Researcher: The binder covers a patch of parathion hydrolase made up of one face of a helix, a strand and the adjoining loops. The sequences are as follows.

Target: MTKVNTVLGTIPAEELEIVAVHEHIGYGMPGSELDSKWWKTPEQAYEETVPKLRKFREYGGGTLVDATGICNGRDVDYYKSLSRKTGVHIVACTGFVGGDTALPHFSRATVDYLAKVFIHEITVGIGNTGAKAA

Starting minibinder: QRLRNFFDRKGNLFTIWFDDNGDVRALLRLASNPYGEPSEVDASDIEAEVDDDEGTILFTVLGQKFIFVFF

Co-folded model of the target and the binder:
Amino acid sequence: MTKVNTVLGTIPAEELEIVAVHEHIGYGMPGSELDSKWWKTPEQAYEETVPKLRKFREYGGGTLVDATGICNGRDVDYYKSLSRKTGVHIVACTGFVGGDTALPHFSRATVDYLAKVFIHEITVGIGNTGAKAA
Amino acid sequence: QRLRNFFDRKGNLFTIWFDDNGDVRALLRLASNPYGEPSEVDASDIEAEVDDDEGTILFTVLGQKFIFVFF
Repeated sequence: MTKVNTVLGTIPAEELEIVAVHEHIGYGMPGSELDSKWWKTPEQAYEETVPKLRKFREYGGGTLVDATGICNGRDVDYYKSLSRKTGVHIVACTGFVGGDTALPHFSRATVDYLAKVFIHEITVGIGNTGAKAA
Repeated sequence: QRLRNFFDRKGNLFTIWFDDNGDVRALLRLASNPYGEPSEVDASDIEAEVDDDEGTILFTVLGQKFIFVFF
């Protein structure tokens, strides 16, 4: 039985339904969250996004795959809240969108250390969220 | 970027985009041949309905409906 790690836990692949892949739910360049032009409160983002995901569900959409990874606005706790509210499964990824988006902690790290970070996110979890990256 | 990718419930992969003229186009890769070349869907079988107020696009491709969400 093939299973998929979602932000709310593991589900059988049969439960994915229509999958939108390569999405960016809360995408931003590192630092964009400090620019008032680009910043939304978490409440504003949630209120705007929930109806869109309900429409996605209405037309058979079951799963979003967020391909954002580290440093570009990935927020697993936010994804959990959206998933609980809408019934849309959300899959988080590890890695970086690009080398120029990695903050100094990661851009100064060795290749071996970065590999350990990705393996940890896949096998153990993303931060303290309890959710594994796919 | 401009490509919107959906798997349907049968595992078929639909890749949907707007070309430089703003016309909607789509490729289909069948689940029965997951490593094969995708084929382009005829334009008469593709529709797109943009809802700027809701921030969504409804694509209809070979009668299959997909909602793309602007986050």

How do they meet?

Modeller: The binder's first strand pairs with target Val19 and Val21, while its last strands lie against the target helix at Lys52, Lys55, Phe56 and Tyr59. All structures and outcomes here come from computation, with no lab measurement. Each candidate is compared with the incumbent, the best design so far.

Researcher: What would you expect from V69Q, in the binder's last strand?

Modeller: Expect weaker binding, likely. Val69 rests against target Lys52. Glutamine keeps that contact and adds a hydrogen bond to the lysine's backbone, but binder Thr56 loses its contact with Lys52. The new bond may not repay burying a polar group.

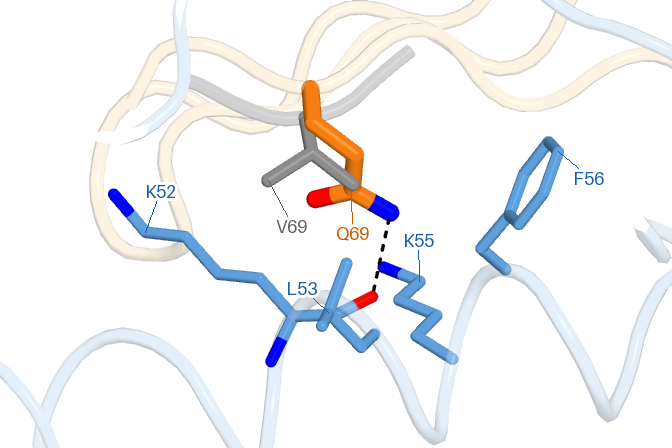
V69Q beside target Lys52, Leu53, Lys55 and Phe56, with the old side chain gray, the new one orange and target residues blue. Dashes in these pictures mark polar contacts in a single prediction; the text counts only contacts that most of the models share.

Researcher: What's the verdict on K65W with F68R?

Modeller: Unfavorable: much weaker predicted binding. In the last strand, Lys65 had lain against target Tyr59 and Phe68 had grazed target Glu23. The candidate has no reliable placement, so neither edit can be singled out.

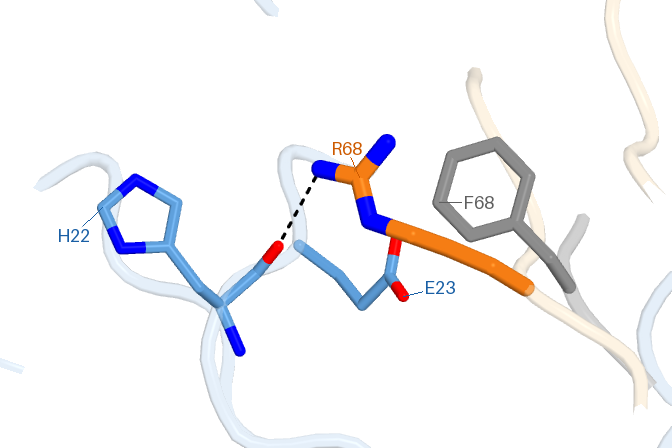
F68R with target His22 and Glu23.

Researcher: Does the E54Q and F68H candidate bind more tightly than the incumbent?

Modeller: Yes, it is predicted to, and both edits carry forward. Gln54, in a loop, gives up glutamate's salt bridge to target Lys55, and binder Asp51 loses its bridge too. His68 only brushes target Glu23, as phenylalanine did. The contacts don't explain the gain.

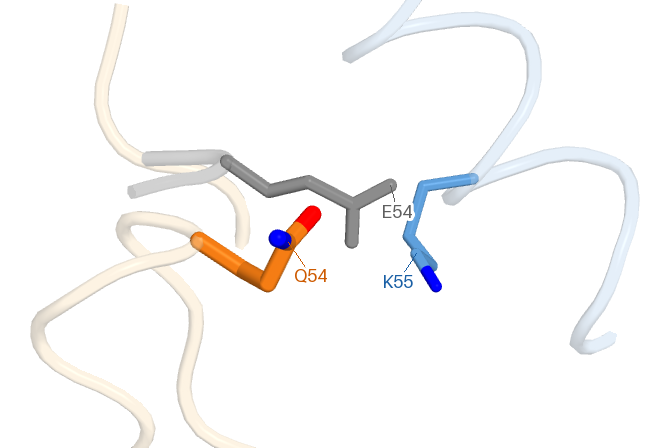
E54Q with target Lys55.

Researcher: What would you expect from T56V with F70L?

Modeller: Expect stronger binding, probably, so this becomes the incumbent. In the fifth strand, Thr56 had been barely in reach of target Lys55, whereas valine sits against both Lys52 and Lys55. Lysine's long hydrocarbon stem plausibly suits a nonpolar partner. Leu70 keeps the backbone hydrogen bond to target Lys52. Either edit could contribute.

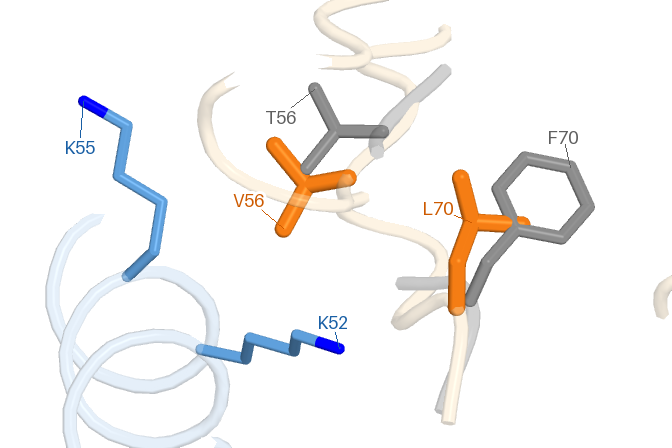
T56V and F70L with target Lys52 and Lys55.

Researcher: What's the verdict on F6P, in the first strand?

Modeller: Unfavorable: predicted binding is far weaker. Phe6 lay on target Ala20, but proline just grazes Val21. The binder shifts, and its Asn5 and Phe7 lose their backbone hydrogen bonds to the target strand. Proline lacks an amide hydrogen and restricts the backbone, which probably spoils the pairing.

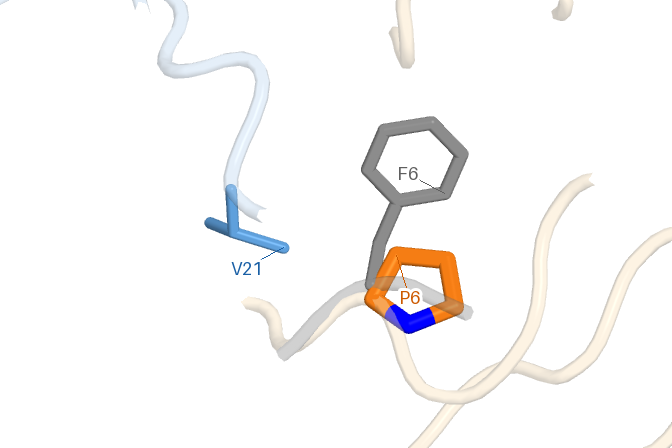
F6P with target Val21, the old binder laid onto the new pose.

Researcher: Does I67L, in the last strand, tighten binding?

Modeller: Yes, in the prediction, and it is kept. Leucine touches target Lys55, Phe56 and Tyr59 just as isoleucine did, and binder Gln54 now settles against Lys55. With the chemistry so similar, the benefit probably comes from shape.

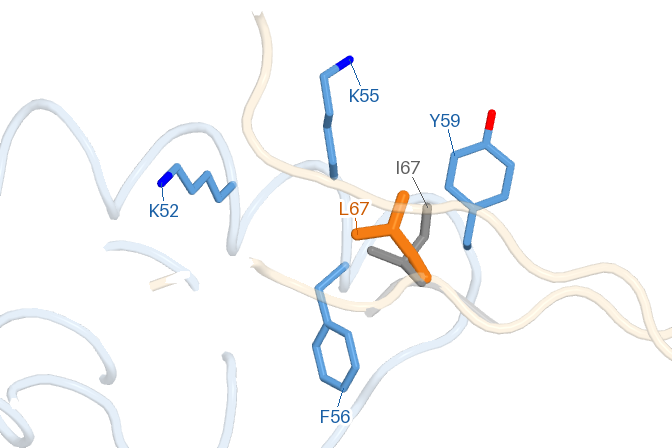
I67L with target Lys52, Lys55, Phe56 and Tyr59.

Researcher: What would you expect from Y35D with V69I?

Modeller: Expect much weaker binding. Loop position 35 has no stable target contact either way. Ile69 adds target Phe56 and a backbone hydrogen bond to Glu23, but the binder shifts, its Asn5 leaving target Val21 and its Phe6 leaving Ala20. Either edit might cause that movement.

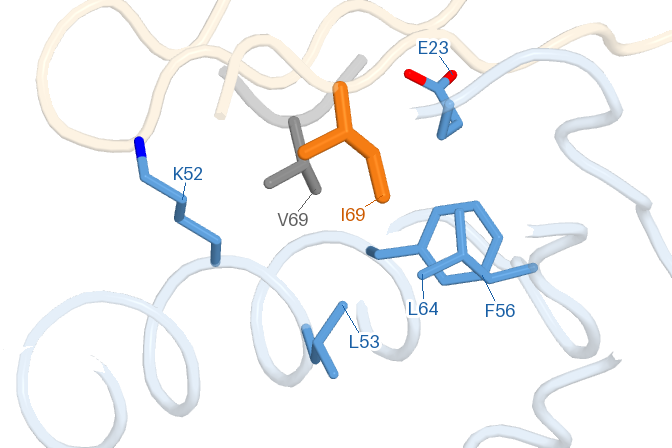
V69I with target Glu23, Lys52, Leu53, Phe56 and Leu64.

Researcher: What's the verdict on N5D with V56T?

Modeller: Unfavorable: weaker computed binding. Asp5 keeps the backbone bond to target Val21 but no longer nestles against it. Thr56 trades valine's contact with both target lysines for a hydrogen bond to Lys55, and binder Asp51 regains its salt bridge. These polar gains apparently don't cover the lost packing.

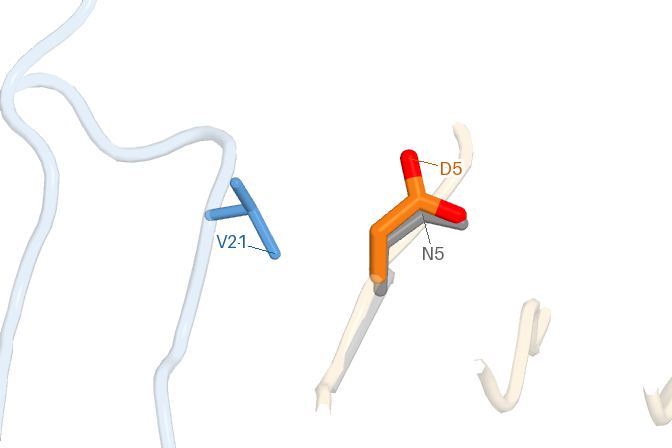
N5D with target Val21.

Researcher: Does V69A bind more tightly than the incumbent?

Modeller: No; modelled binding is much weaker. Where valine pressed against target Lys52, alanine scarcely reaches it or Glu23, and binder Gln54 comes off Lys55. A lone methyl group probably leaves this space underfilled.

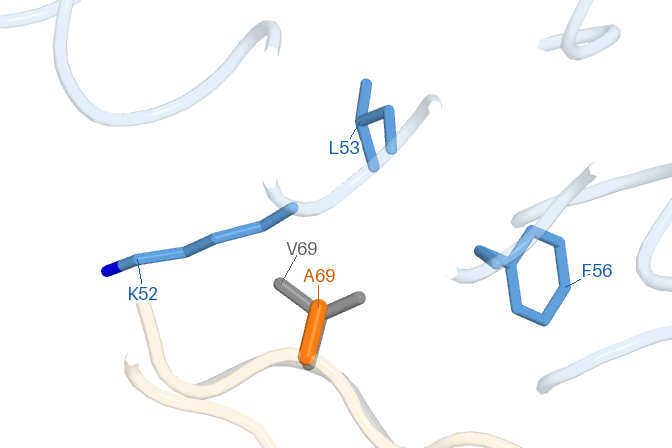
V69A with target Lys52, Leu53 and Phe56.

Researcher: What would you expect from V56T with V69I?

Modeller: Expect weaker binding, likely. Ile69 reaches beyond target Lys52 to Leu53 and Phe56. Thr56 again swaps packing for a hydrogen bond to target Lys55, and binder Asn5 loses its close fit on Val21. The blame can't be divided, but touching more residues evidently doesn't ensure a gain.

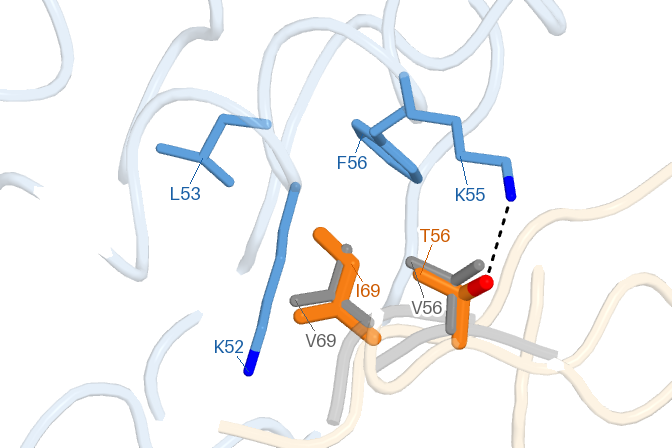
V69I and V56T with target Lys52, Leu53, Lys55 and Phe56.

Researcher: What's the verdict on F14W with L67V?

Modeller: Unfavorable: weaker predicted binding. Position 14, in the second strand, makes no lasting target contact as either residue. Val67 keeps leucine's partners, but binder Gln54 slips off target Lys55. The shorter side chain may fit less snugly, though tryptophan could also disturb the binder's fold.

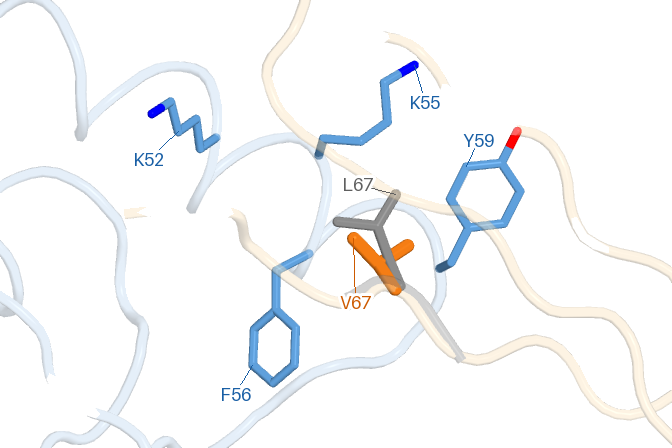
L67V with target Lys52, Lys55, Phe56 and Tyr59.

Researcher: Does F14W with L70F tighten binding?

Modeller: No; it is predicted to be far weaker. Trp14 stays clear of the target, and Phe70 makes the same backbone bond to target Lys52 as leucine. The contacts offer no explanation, though two larger side chains might strain the binder itself.

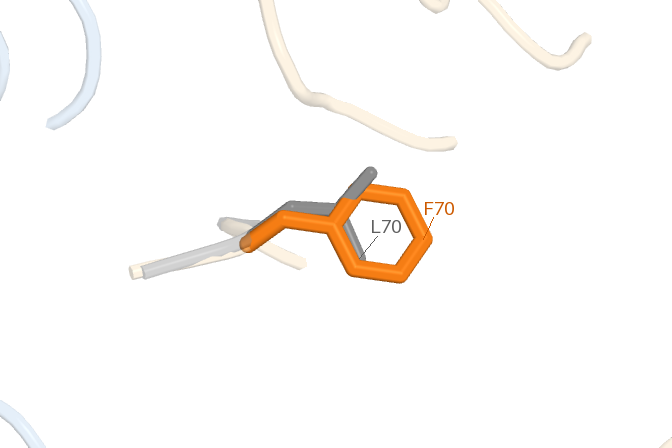
L70F, with no target residue near enough to draw.

Researcher: What would you expect from F7Q with D8E?

Modeller: Expect much weaker binding. Phe7 paired with the backbone of target Val19 and covered both Val19 and Val21. Gln7 still hydrogen-bonds to that backbone but packs only against Val21, while Glu8 loses aspartate's faint contact with target Glu17 and Ile18. The binder shifts and its Asn5 unpairs. The valines plausibly favor a hydrophobic cover, though the edits aren't separated.

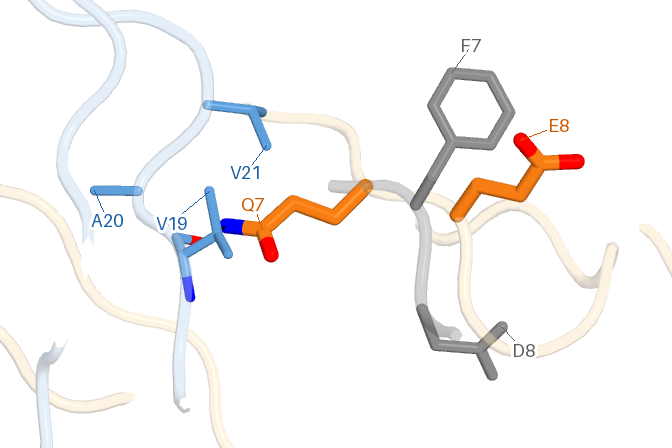
F7Q and D8E with target Val19, Ala20 and Val21, the old binder laid onto the new pose.

Researcher: What's the verdict on V69E?

Modeller: Unfavorable: far weaker computed binding. Glutamate keeps target Lys52 and reaches Leu53 and Phe56, but that puts a charge among nonpolar side chains and near the like charge of target Glu23. Burial and repulsion probably both cost it.

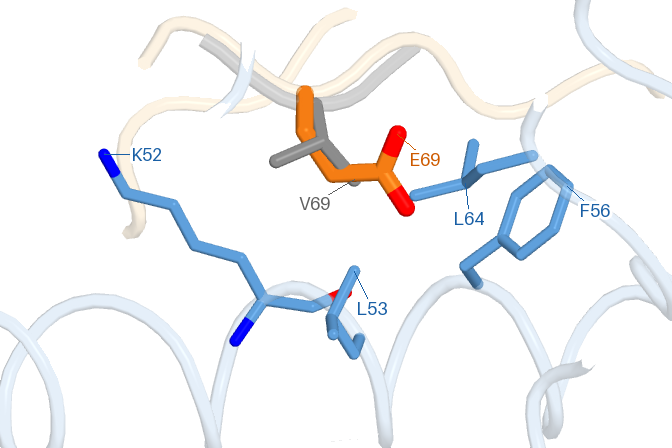
V69E with target Lys52, Leu53, Phe56 and Leu64.

Researcher: Does F71N, at the binder's C-terminus, bind more tightly?

Modeller: No; predicted binding is much weaker. Phe71 sits among target Glu23, Ile25, Thr49, Leu53 and Leu64, and asparagine holds on to none of them. Binder Leu70 picks up Glu23 and Ile25, but other contacts with the helix loosen. The ring appears to anchor the binder in a largely hydrophobic pocket.

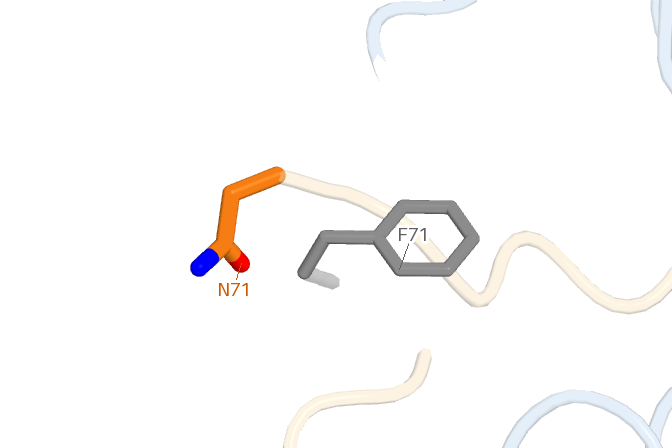
F71N, with no target residue near enough to draw.

Researcher: What would you expect from F6L?

Modeller: Expect weaker binding, likely. Leucine still lies on target Ala20, and binder Phe71 even gains target His24, so the contacts don't account for the drop. The broader ring may simply cover this spot better.

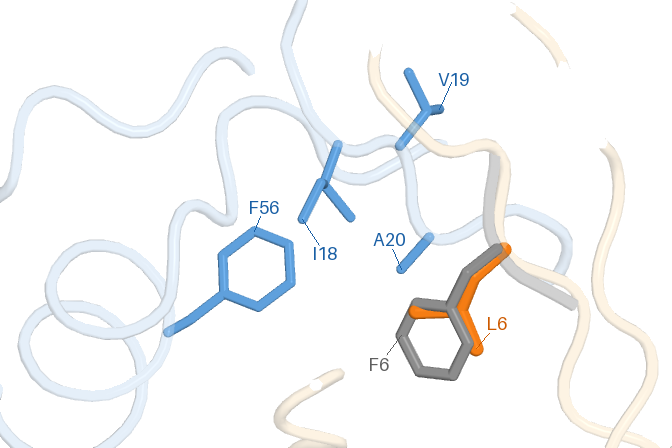
F6L with target Ile18, Val19, Ala20 and Phe56.

Researcher: Which design is best overall?

Modeller: The one carrying E54Q, T56V, I67L, F68H and F70L. It is predicted to bind far better than the start, with a confidently modelled interface.

Final sequence: QRLRNFFDRKGNLFTIWFDDNGDVRALLRLASNPYGEPSEVDASDIEAEVDDDQGVILFTVLGQKFLHVLF

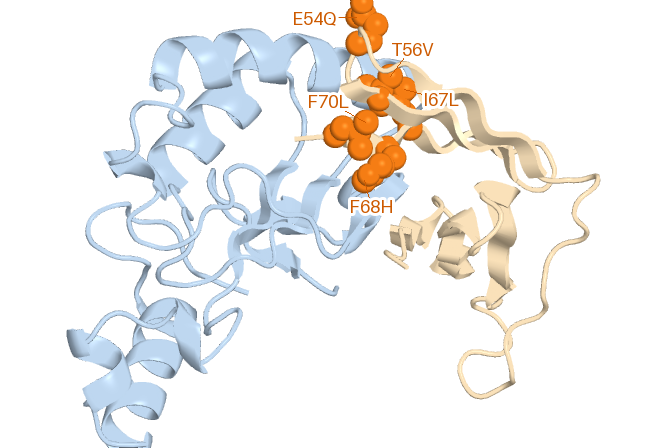
The final complex, with the target pale blue, the binder pale orange and side chains that differ from the start as orange spheres.

Researcher: What does this target want from a binder?

Modeller: The predictions favor an intact strand pairing beside well-fitted nonpolar contacts. Binder Asn5 and Phe7 pair with target Val21 and Val19, and Phe6 does better over Ala20 than leucine or proline. Binder Arg9 keeps a salt bridge to target Glu17, though it is never varied.

Against the target helix, the predictions favor leucine at binder position 67, valine at 69 and a large hydrophobic anchor, Phe71, in the neighboring pocket. Gln54, Val56, His68 and Leu70 belong to the best design too, but their support comes only from paired edits.

They disfavor proline in the pairing strand, a small polar residue at 71, and alanine or a polar or acidic side chain at 69, where isoleucine also shows no benefit in either pairing. Nor do they reward chasing salt bridges to target Lys55: the best design has none, and lies against the target's lysines instead.